The starting design was a nanobody (VHH) of 122 residues, modelled against dihydrofolate reductase from Methylophaga.

Target sequence: MLSIIVAMDESGLIGRDNDLPWHLSADLQFFRKTTMGKPLIMGRHTHESIGRALPGRRNIVISHQSDYQPATGCELATSVDAALAMCEGGEEIMLMGGASLYAQCLSLADKLYLTRVKATLEGDTWFPAINWENWQRQSQQCHPADERNAYPYCFEVYQRVNSAQQ

Starting design: EVQLVESGGGLVQPGGSLRLSCAASGFSLSMYDTAWYRQAPGKGRELVAGIIGGSLTNYADSVKGRFTISRDNAKNTLYLQMNSLRPEDTAVYYCAAALIIDRTEGDDYEYWGQGTLVTVSS

The predicted pose of the binder on its target:
């Protein structure tokens, strides 16, 4: 099962100049809790910005360059399909980006873990357009801004529905 | 591999200025909470200034209005501009970093530079 985890503002913004456009301590905790113990799939650029394996999770870096050497403790896959094939059936596989992988994988994903940042900010990188008719919200938990979270935010979970609106 | 290398320390007279630099390699500073710490002889290490979540800055009360932390993502470098220096600012200054998306509440910084000595003396 492929799941996407992503935080975005009201316009779908996910990045600014290889930086997060916001500071939300709660979203970082949500990311860690939601992904811990699960396979993580990420693009080469996202991996290089992090610079190391994330502990407690299987780290799979996608690059079409078969001789690419990811950081110690990471595995290489040359495609999304190859990465999925490396994982056991029944596992929840977590895609953490970046933008190119989100665009490739949105049609394949079964589940979406979405942090909605209640702001409209400036940036340069957006999540692909979502056809919300294909998704049913399973949960929503919203919070006001506070000293560690600069904007109001909601954690939402969506499950993919079939074309019969189930 | 993650590395942090400080530079810019030296001897300066009271009232003077210095700019410290911390060059990062093996990762993007934009993905990390970053800070400057200092340690005077015989004392514990203390926070001087930090950048949290890519944009939130904080300062120790003793340096507010005199020191400015900044980051240049294109150069992958963290800076500390120190103005109106006082003898009590004499310390070894350390650059520190922790990955934003993998922190737990209360975690210390995981990567540290070697330190650069600042001496404020007439």
């Amino acid at each position: 099962m492929l799941s996407i985890i992503v935080a975005m503002d009201e316009s779908g913004l996910i990045g600014r100049d290889n930086d997060l456009p916001w500071h939300l301590s709660a979203d970082l905790q949500f990311f860690r809790k939601t992904t811990m113990g699960k396979p993580l799939i990420m693009g080469r650029h996202t991996h290089e910005s992090i610079g190391r394996a994330l502990p407690g999770r299987r780290n799979i870096v996608i690059s079409h360059q078969s001789d690419y050497q990811p950081a110690t403790g990471c595995e290489l896959a040359t495609s999304v399909d190859a990465a999925l094939a490396m994982c056991e059936g029944g596992e929840e596989i977590m895609l953490m980006g970046g933008a190119s992988l989100y665009a490739q994988c949105l049609s394949l994903a079964d589940k979406l873990y979405l942090t909605r940042v209640k702001a409209t900010l400036e940036g340069d990188t957006w999540f692909p357009a979502i056809n919300w008719e294909n998704w049913q919200r399973q949960s929503q938990q919203c919070h006001p801004a506070d000293e560690r979270n600069a904007y109001p935010y909601c954690f939402e979970v969506y499950q993919r529905v079939n074309s019969a609106q189930q | 591999e993650v590395q942090l290398v400080e530079s810019g320390g030296g001897l300066v007279q009271p009232g003077g200025s210095l700019r410290l630099s911390c060059a990062a390699s093996g990762f993007s500073l934009s993905m990390y909470d970053t800070a400057w710490y200092r340690q005077a002889p015989g004392k514990g290490r203390e926070l001087v200034a930090g950048i949290i979540g890519g944009s939130l800055t904080n300062y120790a009360d003793s340096v507010k209005g005199r020191f400015t932390i900044s980051r240049d993502n294109a150069k992958n470098t963290l800076y500390l501009q120190m103005n109106s220096l006082r003898p009590e600012d004499t310390a070894v200054y350390y650059c520190a970093a922790a990955l934003i998306i993998d922190r737990t509440e209360g975690d210390d910084y995981e990567y540290w530079g070697q330190g650069t000595l600042v001496t404020v003396s007439s």

All structures described here were predicted by computer, and each outcome was calculated from the interface rather than measured. Residues are numbered sequentially along each chain, not by an antibody scheme.

The binder met the target with all three CDR loops. In CDR1, Ser28, Met31 and Tyr32 lay along target Ser49 and Ile50, while Ser30 reached target Asn18 and Asp19. The binder's framework residues Arg71 and Asn73 also engaged that aspartate, and CDR2 rested on target His23. In CDR3, Leu99, Ile100 and Ile101 covered a hydrophobic patch formed by target Leu28, Phe31, Ile50 and Leu54, and the binder's Asp102, Glu105 and Glu110 paired with target arginines.

## Candidate 1: Tyr32→Leu

Tyr32 in CDR1 made a hydrogen bond to the backbone of target Ile50. With leucine in its place, the modelled interaction became far weaker, and the binder could not be placed with confidence. Leucine is shorter and has no hydroxyl, so losing that hydrogen bond was a likely cause, although the aromatic ring may also have mattered.

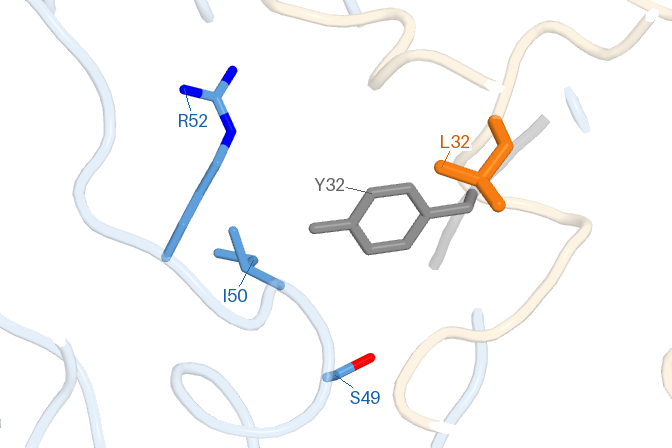
Tyr32→Leu beside target Ser49, Ile50 and Arg52, with the old side chain in gray, the new one in orange and target residues in blue. In every panel, a dashed line is a polar contact in that particular model; some don't hold up in repeat predictions, and the text doesn't count them.

## Candidate 2: Ile101→Asp

This substitution put aspartate at CDR3 position 101, where isoleucine nestled among target Leu28, Phe31, Ile50 and Leu54. The predicted interaction weakened sharply against the parent, and no reliable binding geometry emerged. Among these nonpolar side chains, a carboxylate would probably have to shed its water without gaining a polar partner.

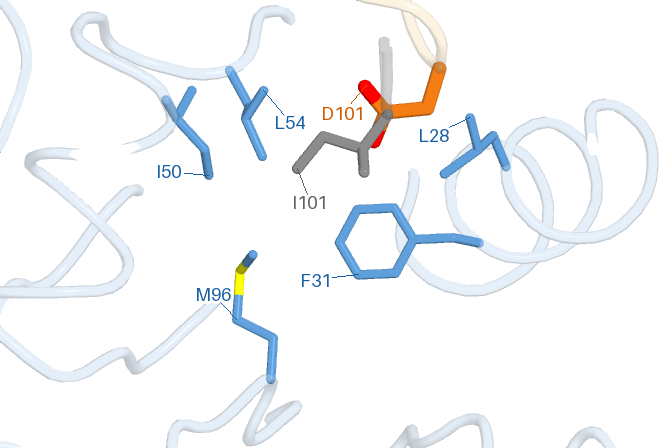
Ile101→Asp among target Leu28, Phe31, Ile50, Leu54 and Met96.

## Candidate 3: Gly53→Ala

Alanine added a methyl group to Gly53 in CDR2, whose backbone formed a hydrogen bond with target His23. The modelled interaction stayed about the same, and the parent was kept. Ala53 lacked that bond and only brushed target His23, Ser25 and Arg148, while the binder's Leu56 gained contact with the same arginine. These small losses and gains may have cancelled out.

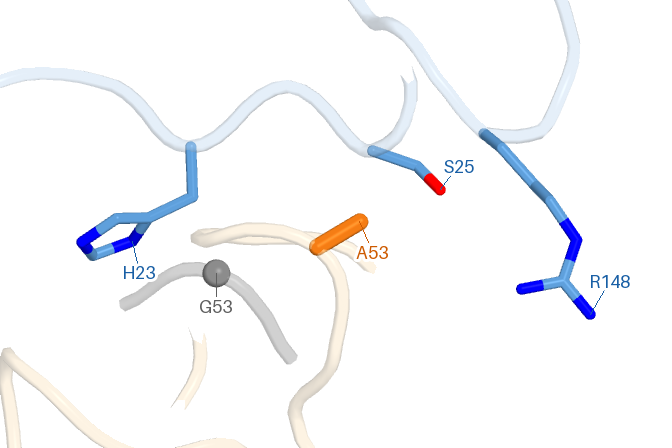
Gly53→Ala near target His23, Ser25 and Arg148.

## Candidate 4: Met31→Asp

Met31 in CDR1, which leaned against target Ser49, was changed to aspartate. The result was a much weaker computed interaction, with no dependable pose from which to read contacts. A short, charged side chain probably could not reproduce the packing of a long, flexible, nonpolar one against this target helix.

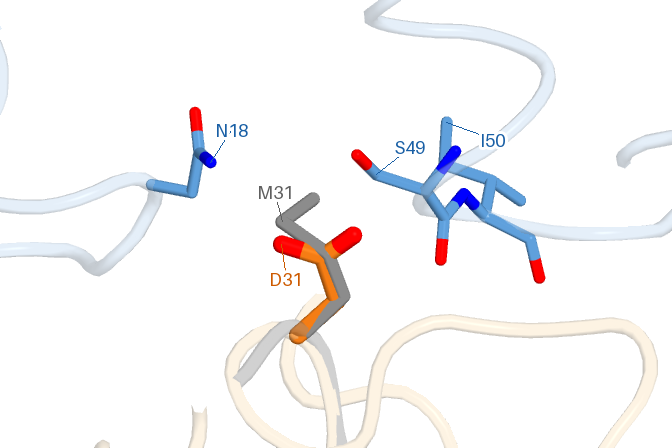
Met31→Asp, laid onto the parent's pose, with target Asn18, Ser49 and Ile50.

## Candidate 5: Ile100→Phe/Asp102→Tyr/Thr104→Asn

Three CDR3 residues changed together. In the parent, Ile100 touched target Leu28, and Thr104 grazed target Arg32. Between them, Asp102 formed salt bridges with target Arg32, Arg52 and Arg57 and lay against Pro55.

The modelled interaction was far weaker, and the binder's position became uncertain. Removing the acid from a cluster of arginines was a plausible cause, but this candidate alone could not separate the three substitutions.

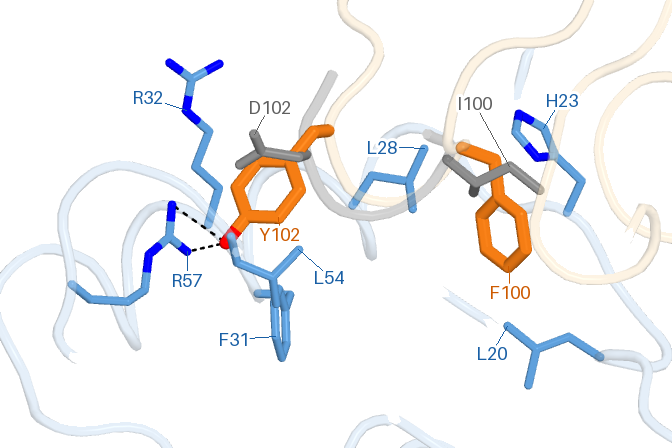
Ile100→Phe/Asp102→Tyr with target Leu20, His23, Leu28, Phe31, Arg32, Leu54 and Arg57.

## Candidate 6: Asp102→Tyr

Here tyrosine alone replaced the binder's Asp102, the partner of target Arg32, Arg52 and Arg57. Again the predicted interaction weakened greatly, and again there was no trustworthy pose. This substitution was thus enough to cause a large loss, probably because a bulky, neutral ring could neither pair with the arginines nor fit easily among them. The effects of Ile100→Phe and Thr104→Asn remained unknown.

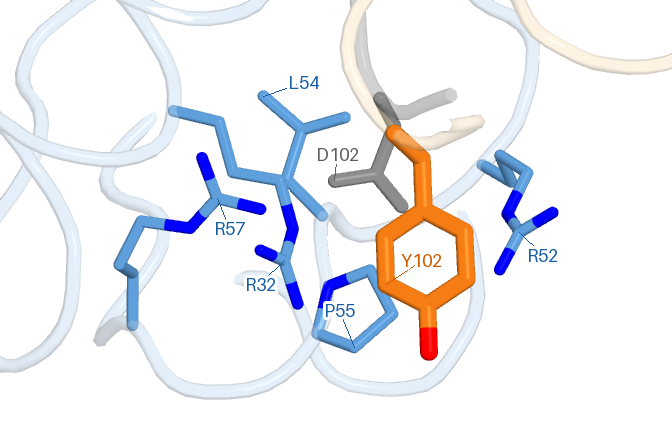
Asp102→Tyr facing target Arg32, Arg52, Leu54, Pro55 and Arg57.

## Candidate 7: Arg103→Ser

Serine replaced Arg103, a CDR3 residue with no persistent contact with the target. The modelled interaction got weaker, and the complex could not be predicted confidently. The contacts did not explain this. Arg103 may have helped to hold the shape of a loop rich in acidic residues, but that was only conjecture.

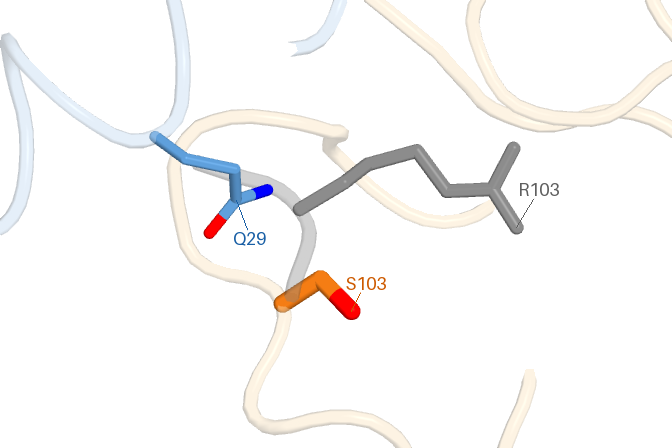
Arg103→Ser with target Gln29.

## Candidate 8: Asp102→Met

Methionine was tried in place of the binder's Asp102, which bridged to the target's arginine cluster and touched Pro55. This weakened the computed interaction, though less severely than tyrosine had. Met102 settled against target Leu54 and Pro55 and made no salt bridges. A flexible chain seemed easier to accommodate than a ring, but its packing apparently did not repay the lost charge.

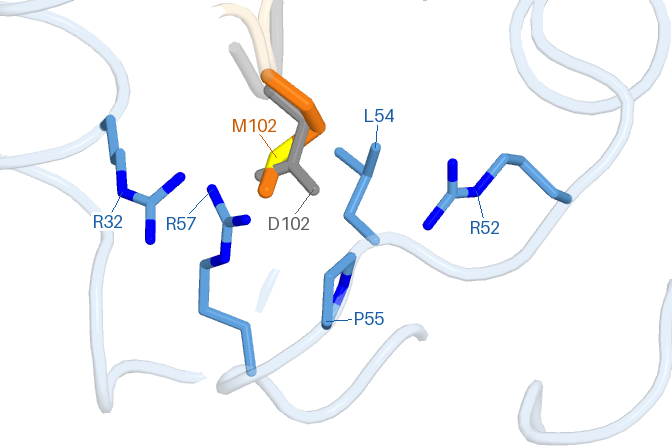
Asp102→Met beside target Arg32, Arg52, Leu54, Pro55 and Arg57.

## Candidate 9: Leu99→Trp

Leu99 in CDR3 sat against target Ile50 and Arg52, and tryptophan greatly enlarged it. A far weaker modelled interaction followed, without a well-defined placement of the binder. Since both side chains are hydrophobic, size and shape were the likelier problem: the rigid indole may not have fitted where leucine did.

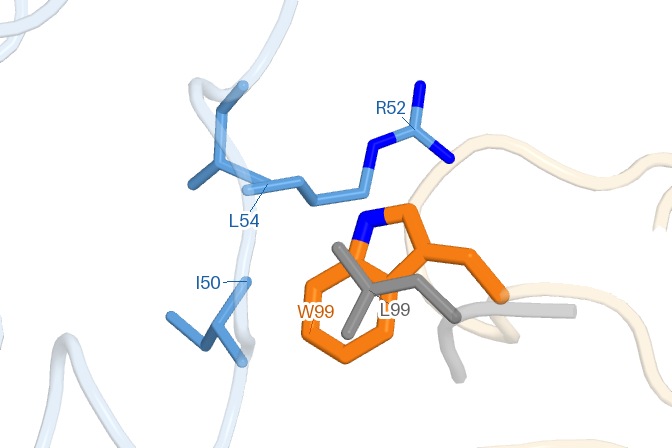
Leu99→Trp next to target Ile50, Arg52 and Leu54.

## Candidate 10: Leu56→Arg

In CDR2, arginine replaced Leu56, which rested on target His23. The modelled interaction got stronger, and this candidate succeeded the starting design as the parent.

The contacts offered no clear reason, because Arg56 lay close to target Arg148, where like charges should repel. Target Glu147 was also nearby and may have offset that repulsion, but no bond to it was seen in this candidate.

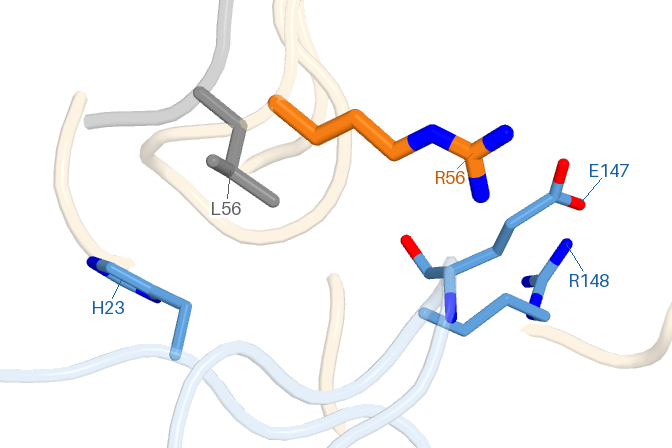
Leu56→Arg near target His23, Glu147 and Arg148.

## Candidate 11: Thr104→Lys

Lysine was introduced at Thr104 in CDR3, which had no stable contact with the target in the new parent. Predicted binding hardly changed, and the substitution was not carried forward. Lys104 found no lasting partner either, suggesting that this side chain contributed little to the interface.

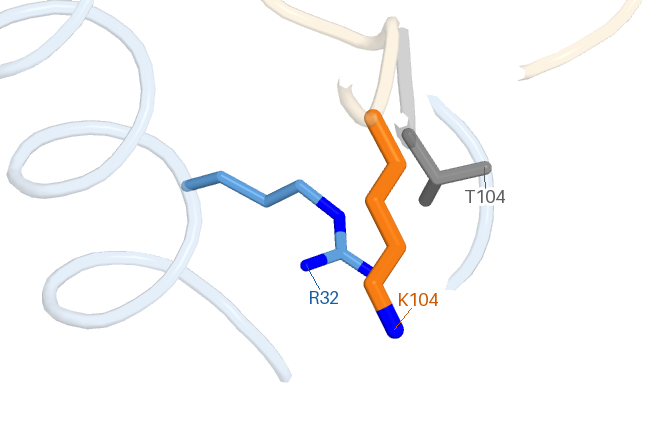
Thr104→Lys with target Arg32.

## Candidate 12: Ile100→Arg

The binder's Ile100, in contact with target Leu28, became arginine. This strengthened the modelled interaction, and Arg100 joined Arg56 in the parent. The new side chain still lay against target Leu28, presumably through its aliphatic stem, so the contacts showed no obvious source for the gain. One possibility was that the position was partly exposed and suited a side chain with a polar tip.

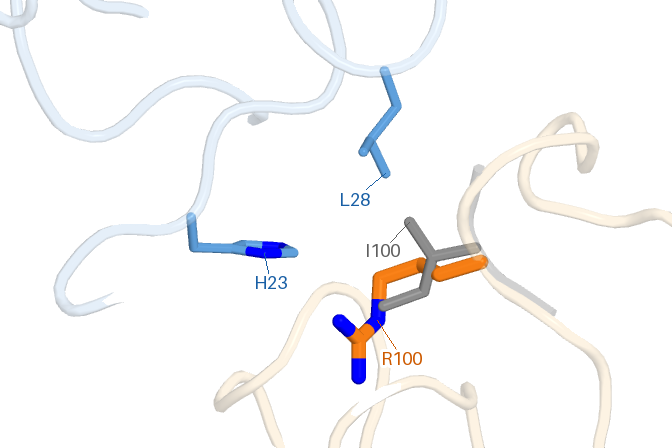
Ile100→Arg beside target His23 and Leu28.

## Candidate 13: Arg100→Gln

Glutamine then replaced the binder's Arg100, removing the charge from the side chain that lay on target Leu28. The computed interaction held about level, so the parent retained arginine. Gln100 made only glancing contact with target His23 and Leu28. Neither positive charge nor close packing therefore appeared essential here, which was consistent with a more general preference for a polar residue over isoleucine.

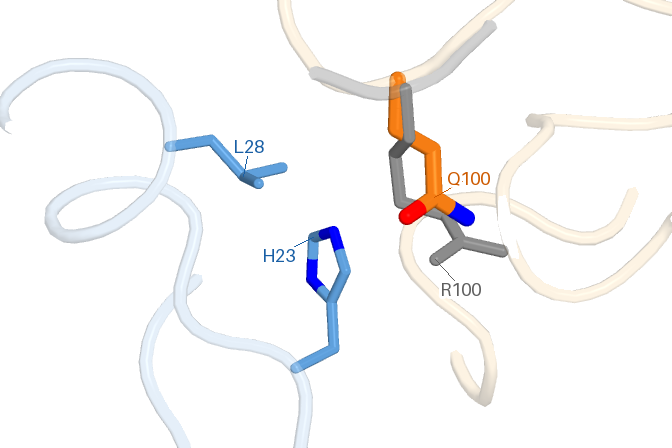
Arg100→Gln beside target His23 and Leu28.

## Candidate 14: Asn58→Lys

Asn58 in CDR2, which did not consistently touch the target, was changed to lysine. There was no appreciable change in the modelled interaction, and the parent stood. Lys58 also made no sustained contact, probably because it lay too far from the target for its charge to matter.

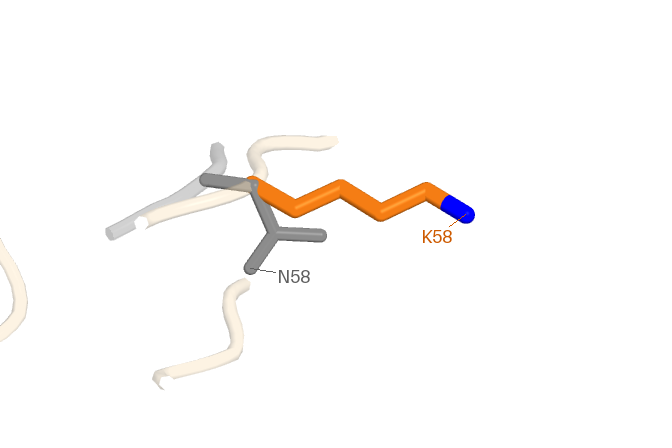
Asn58→Lys, with no target residue close enough to be drawn.

## Candidate 15: Ile52→Glu/Gly53→Gln/Asp102→Glu

Two substitutions in CDR2 were combined with one in CDR3. In the model of the current parent, Ile52 had no regular target contact, Gly53 only skimmed target His23, and Asp102 formed a salt bridge with target Arg57 alone. Together the substitutions made the modelled interaction stronger, and all were kept.

Glu52 now lay against target His23. Gln53 fitted among target Leu20, Trp22, His23 and Leu28, hydrogen-bonded through its own backbone to His23, and made another hydrogen bond to the backbone of target Leu24. Glu102 preserved the salt bridge with target Arg57 while touching Leu54 and Pro55. Elsewhere in the binder, Met31 gained contact with target Ile50, Arg56 hydrogen-bonded to the backbone of target Glu147, and Arg71 recovered the salt bridge with target Asp19 seen in the starting design.

Glutamine may have filled space that glycine and alanine could not reach, and glutamate may have combined aspartate's charge with methionine's packing. None of the three was tested alone, however, so the gain could be credited only to the set.

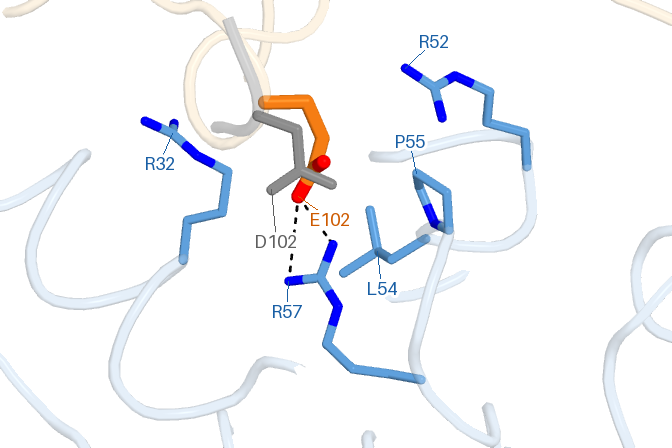
Asp102→Glu with target Arg32, Arg52, Leu54, Pro55 and Arg57.

## The final design and the target's preferences

Candidate 15 ranked highest in the series. It differed from the start by Ile52→Glu/Gly53→Gln/Leu56→Arg/Ile100→Arg/Asp102→Glu. Its modelled interaction was far stronger than that of the starting design, and its interface was predicted with confidence.

Final design: EVQLVESGGGLVQPGGSLRLSCAASGFSLSMYDTAWYRQAPGKGRELVAGIEQGSRTNYADSVKGRFTISRDNAKNTLYLQMNSLRPEDTAVYYCAAALRIERTEGDDYEYWGQGTLVTVSS

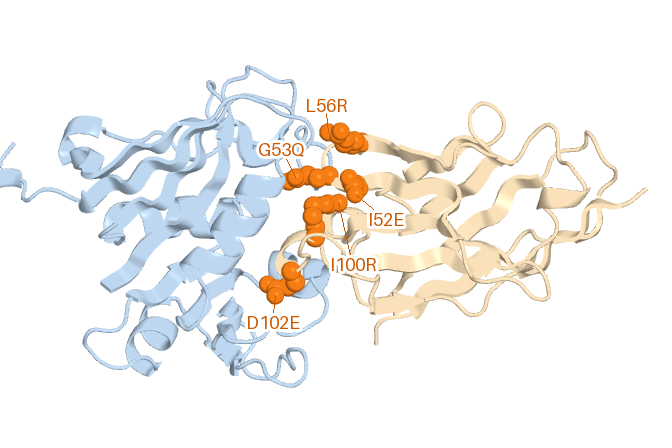
The whole final complex, with the target in pale blue, the binder in pale orange and the side chains that differ from the start as orange spheres.

The predictions favored a CDR3 with a hydrophobic center and acidic residues beside it. Medium-sized aliphatic side chains suited that center, with Leu99 on target Ile50 and Arg52, and Ile101 on target Phe31 and Leu54. Position 102 did best with an acid directed at target Arg57. Binder Glu105 and Glu110 paired with target Arg148 and Arg52 respectively, though neither was varied.

In CDR1, the models preferred Met31 and Tyr32 along target Ser49 and Ile50, supplying nonpolar packing and a hydrogen bond to the target backbone. In CDR2, they favored long polar side chains around target His23: Arg56 on its own evidence, and Glu52 and Gln53 as part of a combination. Binder position 100 accepted arginine or glutamine about equally, with arginine also reaching target Asp19 in the final model.

The substitutions to avoid, according to the predictions, were aspartate at binder position 31 or 101, leucine at 32, tryptophan at 99, and tyrosine or methionine at 102. Arg103 was better retained despite having no steady partner on the target, while lysine at 58 or 104 brought no predicted benefit.